Interviewer: The target is an acyl-CoA dehydrogenase from the Terrabacteria group, possibly just one domain of it.

Its sequence is: MPAPEQPSFERDVRPLFRELDVDSMSWLLDLTQRDQVAEHADSIVTQLEIGSMPCDGSWDEEQVALFRQWVAAGCPE

The starting antibody Fv, with heavy chain (HC) and light chain (LC) each numbered sequentially, is: VH: EVKLVESGGDLVKPGGSLKLSCAASGFTFSESSYSWVRQTPDKRLEWVATITAKLGSTYYPDSVKGRFTISRDNAKNTLYLQIDSLKSEDTAIYFCARKSNEENSYYWGQGTSVTVSS VL: DIVMTQSPATLSVTPGDRVSLSCRASQTVTDLLHWYQQKSHESPRLLIKFVKTLLSGIPSRFSGSGSGSDFTLSINSVEPEDVGVYYCQNVLVFPLTFGGGTKLEIK

Backbone model:
């Protein structure tokens, strides 16, 4: 990960969620909304770690690490 | 404002079929996801189907998979549950429920009663 | 499937009592757990979403706590209108399983 840049929801996190991922979770959460993703970040990390989201496969290690860095930075916009 | 009204429940024999309806009003029907939940006579609740808002993906528990089909008709603002090969354990009150994006919440109808009996 | 176990099955109380209803999941549901209330002759209604967030119009005497696999619904001063059955629900993964319910009644 580039060290000098803080992760951003709009730039870095939102693009990780494909339309299929957003739709498959729409019965519960809107993954396009930073505040909902931030509020449930621990649950989303759990889903990524057990491979149940994304629904058609897991994120690679870099994508999970980017999401975790965004959470650790306080879920910036 | 938000209103969900189930209908189509009936007394049927084992092996029969029913199609339940859930008429919706007070919101944009096509932009919501929907579920069916049933309550058996012993008051237990069991989720039985979900259909997603945009792609229309469907999900079922193993207990009903292959026998139940959730669908919707956006032109009629109506959600459906086709229930085939009915068994006595399918006897229940069937509720439809809508996911509210604004509140991250489910709104339930009043239910329709299905009785499967010889 | 995640099994949701609620205890006690029935809770008989006096108005004004503080009560706690337990919900245990067979594996973690993180904070993705809902509580429902069903009064006699009514459909269930969502009472608390995501462990601790009260829905609009729910009295502040209700609260939720817990995380992971152990959850509690609390009523800090029971009123007669609180009689009913309370259900927890796993909303982490399909199937979206419910607990067996706790019936709250007045002595």
């Amino acid at each position: 990960m580039p060290a000098p840049e803080q992760p951003s929801f709009e730039r870095d996190v939102r693009p990780l969620f494909r339309e299929l991922d957003v739709d498959s979770m729409s019965w519960l959460l809107d993954l396009t909304q930073r505040d909902q993703v931030a509020e449930h970040a621990d649950s989303i990390v759990t889903q990524l770690e057990i491979g149940s989201m994304p629904c058609d496969g897991s994120w690679d290690e870099e994508q999970v690490a980017l999401f975790r860095q965004w959470v650790a930075a306080g879920c910036p916009e | 404002e938000v209103k969900l009204v189930e209908s189509g429940g009936d007394l049927v024999k084992p092996g029969g079929s029913l199609k339940l309806s859930c008429a919706a009003s007070g919101f944009t029907f096509s932009e919501s996801s929907y579920s069916w939940v049933r309550q058996t006579p012993d008051k237990r609740l069991e989720w039985v189907a979900t259909i997603t808002a945009k792609l229309g993906s469907t999900y079922y528990p193993d207990s009903v998979k292959g026998r139940f089909t959730i669908s919707r008709d956006n032109a009629k603002n109506t959600l459906y549950l086709q229930i085939d090969s009915l068994k006595s354990e399918d006897t229940a009150i069937y509720f439809c429920a809508r996911k509210s994006n604004e509140e991250n919440s489910y709104y339930w109808g009043q239910g329709t009663s299905v009785t499967v009996s010889s | 499937d995640i099994v949701m176990t609620q205890s006690p099955a029935t809770l008989s109380v006096t108005p004004g009592d503080r009560v706690s209803l337990s919900c245990r999941a067979s594996q973690t549901v993180t904070d993705l757990l809902h509580w429902y209330q069903q009064k006699s002759h009514e459909s269930p209604r969502l009472l608390i979403k995501f462990v601790k967030t009260l829905l609009s119009g729910i009295p502040s005497r209700f609260s939720g706590s817990g995380s992971g696999s152990d959850f509690t619904l609390s009523i800090n001063s029971v009123e007669p209108e609180d009689v009913g059955v309370y259900y927890c629900q796993n909303v982490l993964v399909f199937p979206l399983t419910f607990g067996g319910g706790t019936k709250l009644e007045i002595k």

Designer: All the structures and effects on binding here are computed predictions, not laboratory measurements.

Interviewer: What does LC T30N, in CDR-L1, do?

Designer: The mutant ranks about the same. LC Thr30 hydrogen-bonds to the target's Ser43 and rests against Ser43 and Thr46, both in a helix. Asparagine gives up that fit and hydrogen-bonds to Thr46 instead. One small polar side chain seems able to stand in for another here, but with no gain, threonine stays.

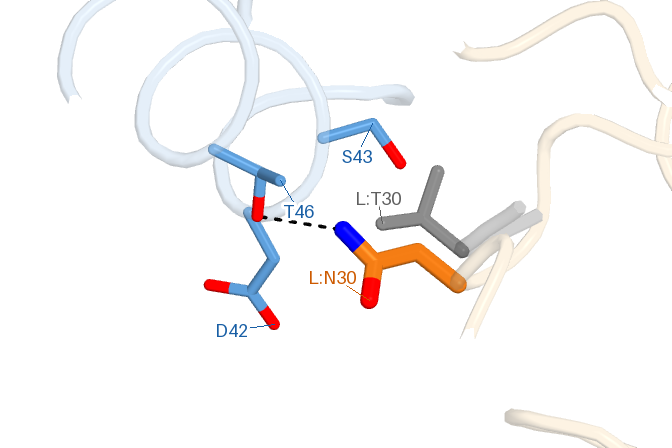
LC T30N is shown near the target's Asp42, Ser43 and Thr46, with the old side chain gray, the new one orange and target residues blue. Here and below, any dashes link polar atoms that lie close in one sampled model; the text follows the consensus of the predictions, so the two can differ.

Interviewer: What about HC N101S in CDR-H3 together with LC L92F in CDR-L3?

Designer: That mutant is a better predicted binder and becomes the running best. LC Leu92 lies against the target's Gln47 and makes a backbone hydrogen bond to it. Phenylalanine keeps both and also reaches Thr46 and Ile50, covering more of the helix with its nonpolar ring. HC Asn101 only grazes the target's Ser26 and Gln36, and serine has no lasting contact. The ring is the more obvious explanation, but the changes come together, so neither can take the credit alone.

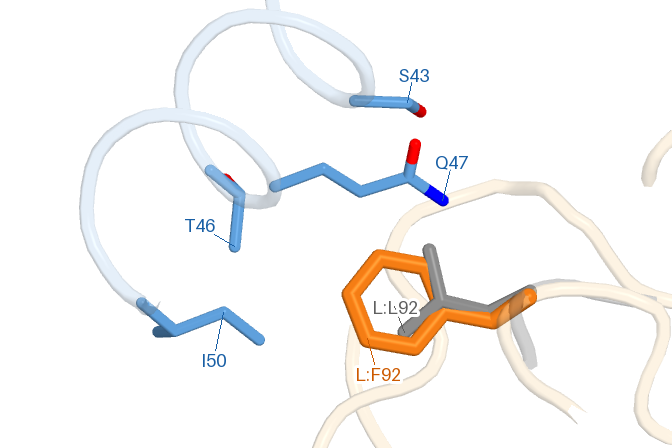
LC L92F is shown with the target's Ser43, Thr46, Gln47 and Ile50.

Interviewer: Suppose CDR-L1 takes both LC T30S and LC L32Y.

Designer: It ranks worse than the running best. Serine keeps threonine's hydrogen bond to the target's Ser43 but, lacking the methyl group, leaves Thr46. LC Tyr32 retains leucine's contacts with the target's Leu28, His40 and Ser43, and extends to hydrogen-bond with Gln47. Meanwhile LC Phe92 loses its backbone bond to that same Gln47, though HC Ala53 gains one to the target's Ser26. The tyrosine may compete for Gln47, or the missing methyl may matter; the pair can't tell us which.

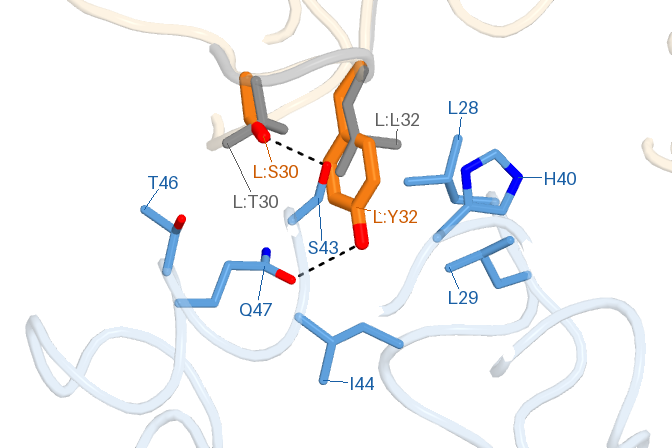
LC L32Y and LC T30S are shown with target residues including Leu28, His40, Ser43, Thr46 and Gln47.

Interviewer: How does HC S57D, in CDR-H2, fare?

Designer: Its rank is essentially unchanged, so it isn't kept. HC Ser57 sits at the fringe of the target's Leu20 and Asp23, and aspartate puts a negative charge close to Asp23. Elsewhere, HC Ala53 gains a backbone bond to the target's Ser26, while LC Asp31 loses its hydrogen bond to the target's His40. Like charges repel, but at the edge of an interface water may soften the cost.

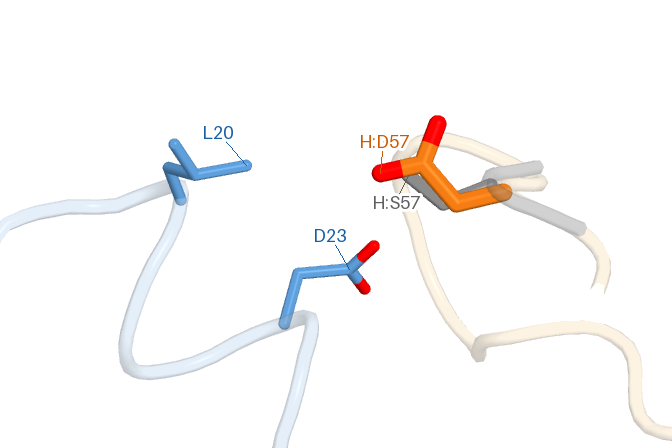
HC S57D is shown beside the target's Leu20 and Asp23.

Interviewer: And LC F94I, in CDR-L3?

Designer: That gives a poorer predicted binder. LC Phe94 lies against Trp27, in a target loop, and isoleucine makes no sustained contact. It is still hydrophobic, but apparently lacks the ring's reach, and no new contact appears in exchange.

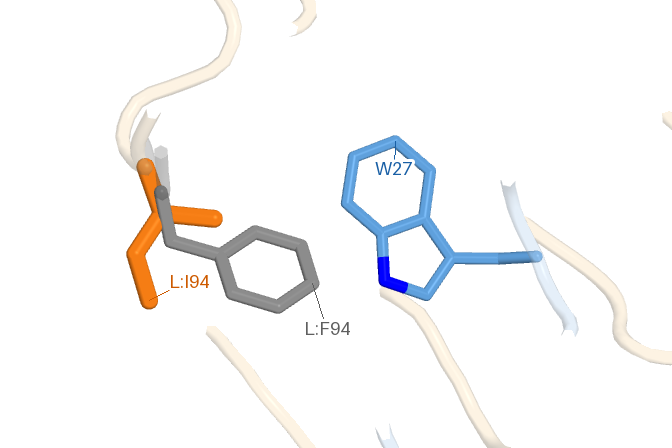
LC F94I is shown with the target's Trp27.

Interviewer: What happens with LC T30W?

Designer: The mutant ranks worse. Tryptophan spreads across the target's Asp42, Ser43 and Thr46, but threonine's hydrogen bond to Ser43 is gone, and LC Phe92 comes away from the target's Ile50. A bulky ring seems ill suited to this polar patch and may disturb the fit next door.

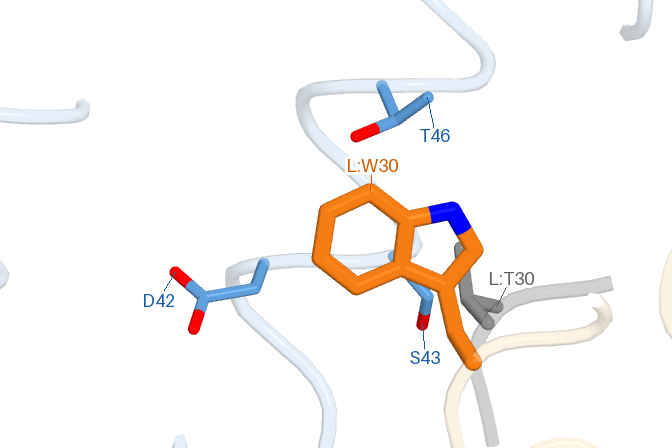
LC T30W is shown with the target's Asp42, Ser43 and Thr46.

Interviewer: Take HC Y59L in CDR-H2 with LC L96G in CDR-L3.

Designer: Together they make a poorer predicted binder. HC Tyr59 only brushes the target's Ser24, and leucine doesn't engage the target. LC Leu96 touches the target's Trp27, a contact glycine cannot supply.

The effects spread. HC Ser33 leaves Trp27, LC Leu32 leaves the target's Leu28, and LC Asp31 loses its bond to the target's His40. HC Tyr106 settles against Trp27, and HC Ala53 and HC Ser101 gain backbone bonds to the target's Ser26 and Gln36 respectively. A loosened pocket around Trp27 is a plausible cause, though neither change is isolated.

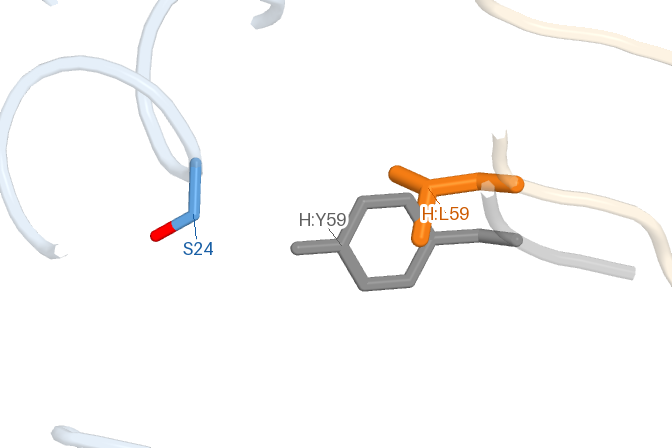
HC Y59L is shown near the target's Ser24.

Interviewer: What does LC F94S do?

Designer: It ranks about level with the running best, which stays as it is. Serine loses phenylalanine's contact with the target's Trp27, and HC Lys99 leaves the target's Leu28. However, HC Ser101 now meets the target's Leu29 and forms a hydrogen bond with its Ser26, backbone to backbone. That new hold from CDR-H3 may offset the missing ring.

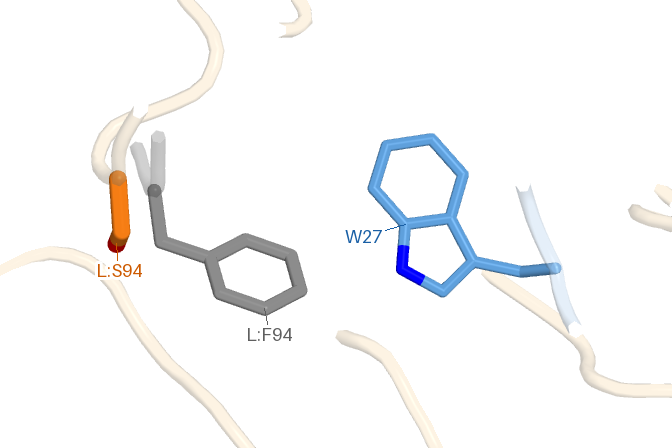
LC F94S is shown with the target's Trp27.

Interviewer: And LC F94V?

Designer: Again the rank hardly moves, and phenylalanine stays. Valine also fails to reach the target's Trp27, and the same rearrangement appears: HC Ser101 engages the target's Ser26 and Leu29 while HC Lys99 lets go of Leu28. So losing the ring seems tolerable when CDR-H3 compensates. The contacts don't explain why that happens with valine but not isoleucine.

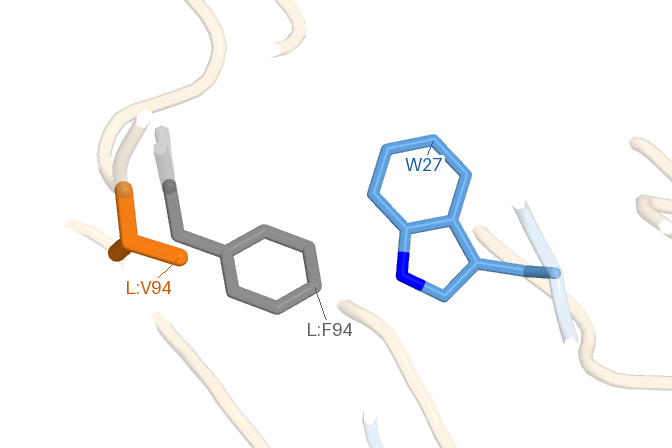
LC F94V is shown with the target's Trp27.

Interviewer: What comes of HC S57I?

Designer: A better predicted binder, and the new running best. Where serine only skims the target's Leu20 and Asp23, isoleucine sits against its Ser24. Nearby, HC Tyr59 gains a hydrogen bond to the backbone of Ser24. The branched nonpolar side chain probably fills spare room along this helix and helps seat the tyrosine, without bringing a charge near Asp23 as aspartate does.

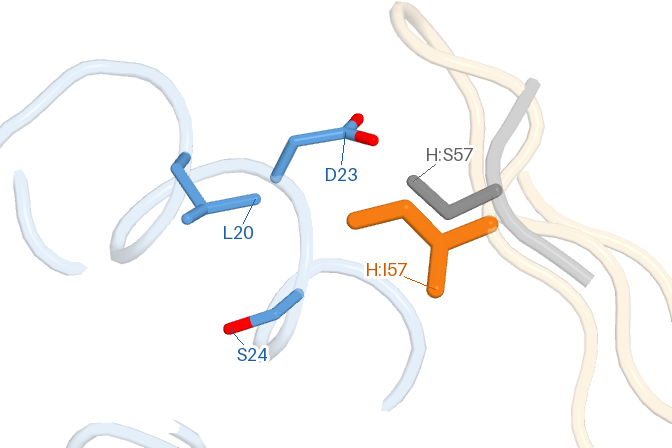
HC S57I is shown with the target's Leu20, Asp23 and Ser24.

Interviewer: How about LC T30Q?

Designer: This mutant ranks worse. Glutamine touches the target's Ser43 and Thr46 as threonine does, and hydrogen-bonds to Thr46 as well as Ser43. Across the interface, HC Ser33 trades its contact with the target's Trp27 for a bond to the Ser26 backbone, and HC Ser101 and HC Asn104 pick up the target's Gln36. The local contacts don't explain the drop. The longer side chain may shift the whole pose, so extra hydrogen bonds need not mean a better design.

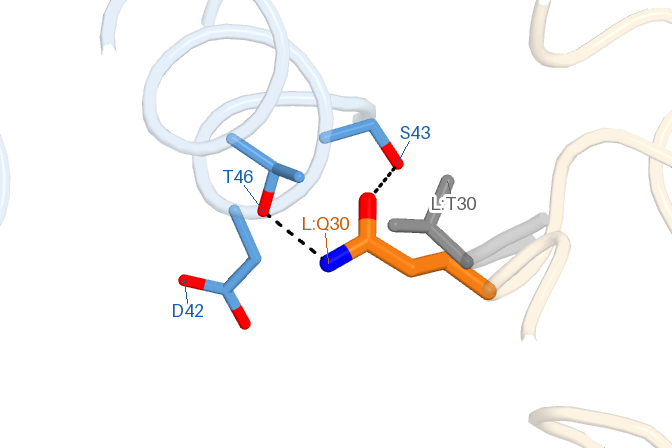
LC T30Q is shown with the target's Asp42, Ser43 and Thr46.

Interviewer: What is the effect of HC E31D, in CDR-H1?

Designer: Predicted binding is much the same, and glutamate stays. Neither residue makes lasting contact with the target, and the charge is preserved, so there is little for the shorter side chain to alter.

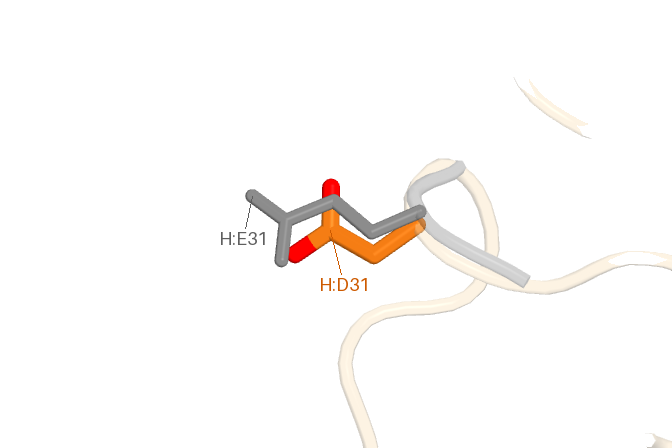
HC E31D is shown, with no target residue close enough to be drawn.

Interviewer: And LC F94P?

Designer: It is a poorer predicted binder. Proline gives up phenylalanine's contact with the target's Trp27 and, like isoleucine, brings no compensating contact from CDR-H3. It also restricts the backbone, which might add to the cost.

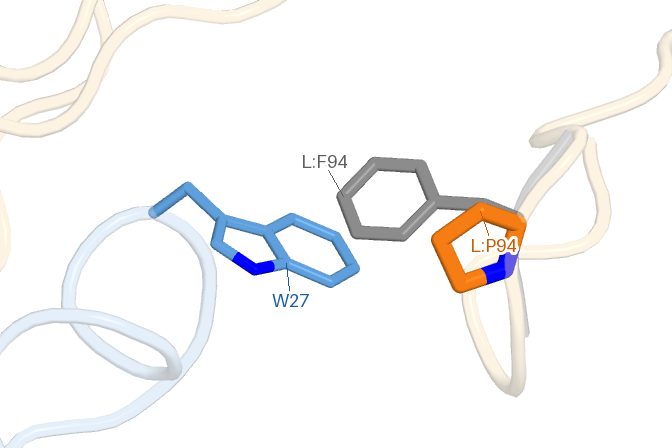
LC F94P is shown with the target's Trp27.

Interviewer: Where does HC Y59G land?

Designer: It ranks worse than the running best. HC Tyr59 now hydrogen-bonds to the backbone of the target's Ser24, and glycine leaves nothing to bridge that distance. Losing the bond is the simplest explanation, although glycine may also make this part of CDR-H2 less rigid.

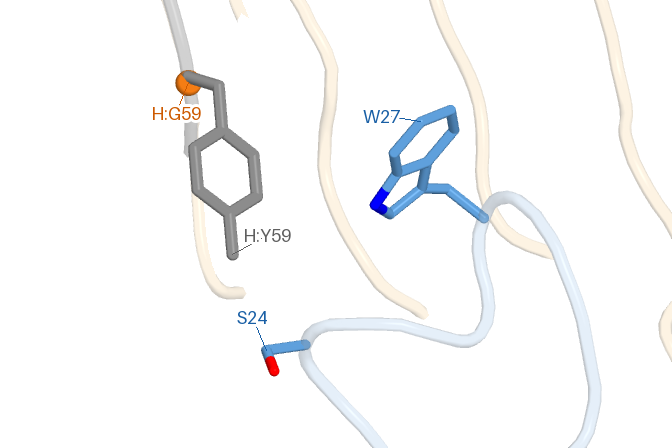
HC Y59G is shown with the target's Ser24 and Trp27.

Interviewer: What about LC V91T, in CDR-L3?

Designer: There is no real difference in rank, so it isn't carried forward. LC Val91 touches the target's Leu28. Threonine has nearly the same shape, with a hydroxyl replacing a methyl, and makes only glancing contact with the target's Trp27 and Leu28. The valine contact seems to be a modest contributor.

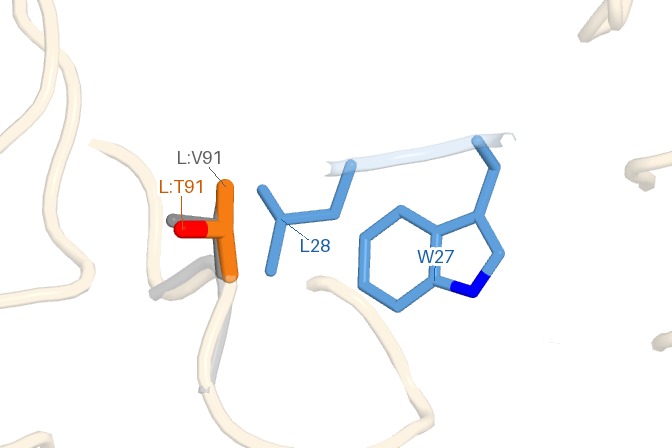
LC V91T is shown with the target's Trp27 and Leu28.

Interviewer: How does HC Y106R, in CDR-H3, do?

Designer: It ranks better and takes over as the running best. Tyrosine hydrogen-bonds to the backbone of the target's Trp27, whereas arginine has no persistent target contact. HC Lys99 also leaves the target's Leu28, but HC Ser101 comes to lie against the target's Leu29 and Asp30. The benefit therefore looks indirect, perhaps from CDR-H3 settling differently along the target loop. A positive charge could suit this acidic target, but arginine forms no salt bridge with it.

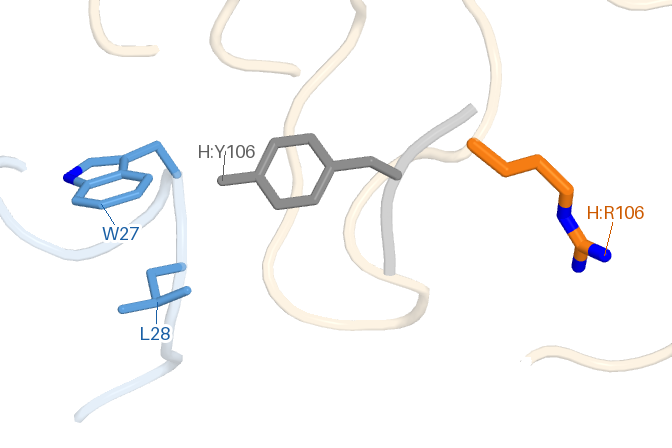
HC Y106R is shown with the target's Trp27 and Leu28.

Interviewer: What happens when HC K54R in CDR-H2 is paired with LC T30I?

Designer: The mutant is a far poorer predicted binder. HC Lys54 lies against the target's Glu19 and Asp23, with a salt bridge to Glu19 and a backbone bond to Asp23. Arginine keeps the Asp23 contacts but loses Glu19, despite having the same charge. LC Ile30 still touches the target's Ser43 and Thr46, but has no hydroxyl to bond with Ser43. Each chain thus loses a polar anchor, and the large drop can't be apportioned between them.

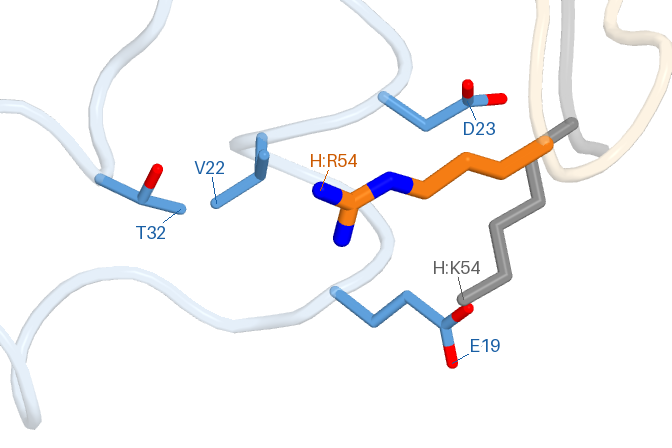
HC K54R is shown with the target's Glu19, Val22, Asp23 and Thr32.

Interviewer: Which design is best overall?

Designer: The one carrying HC S57I, HC N101S, HC Y106R and LC L92F. It ranks far better than the start, and its predicted interface is moderately confident.

Its sequence is: VH: EVKLVESGGDLVKPGGSLKLSCAASGFTFSESSYSWVRQTPDKRLEWVATITAKLGITYYPDSVKGRFTISRDNAKNTLYLQIDSLKSEDTAIYFCARKSSEENSRYWGQGTSVTVSS VL: DIVMTQSPATLSVTPGDRVSLSCRASQTVTDLLHWYQQKSHESPRLLIKFVKTLLSGIPSRFSGSGSGSDFTLSINSVEPEDVGVYYCQNVFVFPLTFGGGTKLEIK

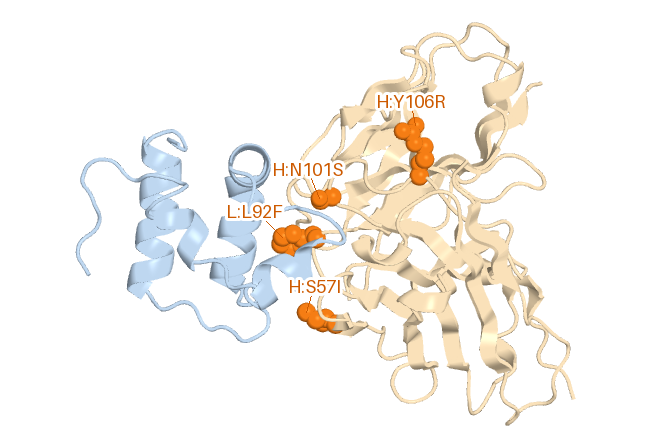
The final complex is shown with the target pale blue, the binder pale orange and the side chains that differ from the start as orange spheres.

Interviewer: So what does this target want from a binder?

Designer: The predictions favor enclosing its Trp27 and Leu28. HC Ser33, Thr50 and Lys99 and LC Val91, Phe94 and Leu96 surround the tryptophan, while LC Leu32, Phe50 and Val91 meet the leucine. Small Ser101 on the HC follows the same loop, apparently helped by Arg106 on that chain.

Along the target's stretch from Glu19 to Ser24, they favor HC Thr52 bonding to Asp23, HC Lys54 pairing with Glu19, nonpolar HC Leu55 and Ile57, and HC Tyr59 reaching the Ser24 backbone. Along the stretch from His40 to Ile50, they favor a compact hydrogen-bonding residue at LC position 30, LC Asp31 bonding to His40 and Ser43, and probably an aromatic ring at LC position 92.

They weigh against long or bulky side chains at LC position 30, glycine at HC position 59, giving up the Glu19 salt bridge and the Ser43 hydrogen bond together, and removing contacts with Trp27 unless the rest of the interface makes up for them.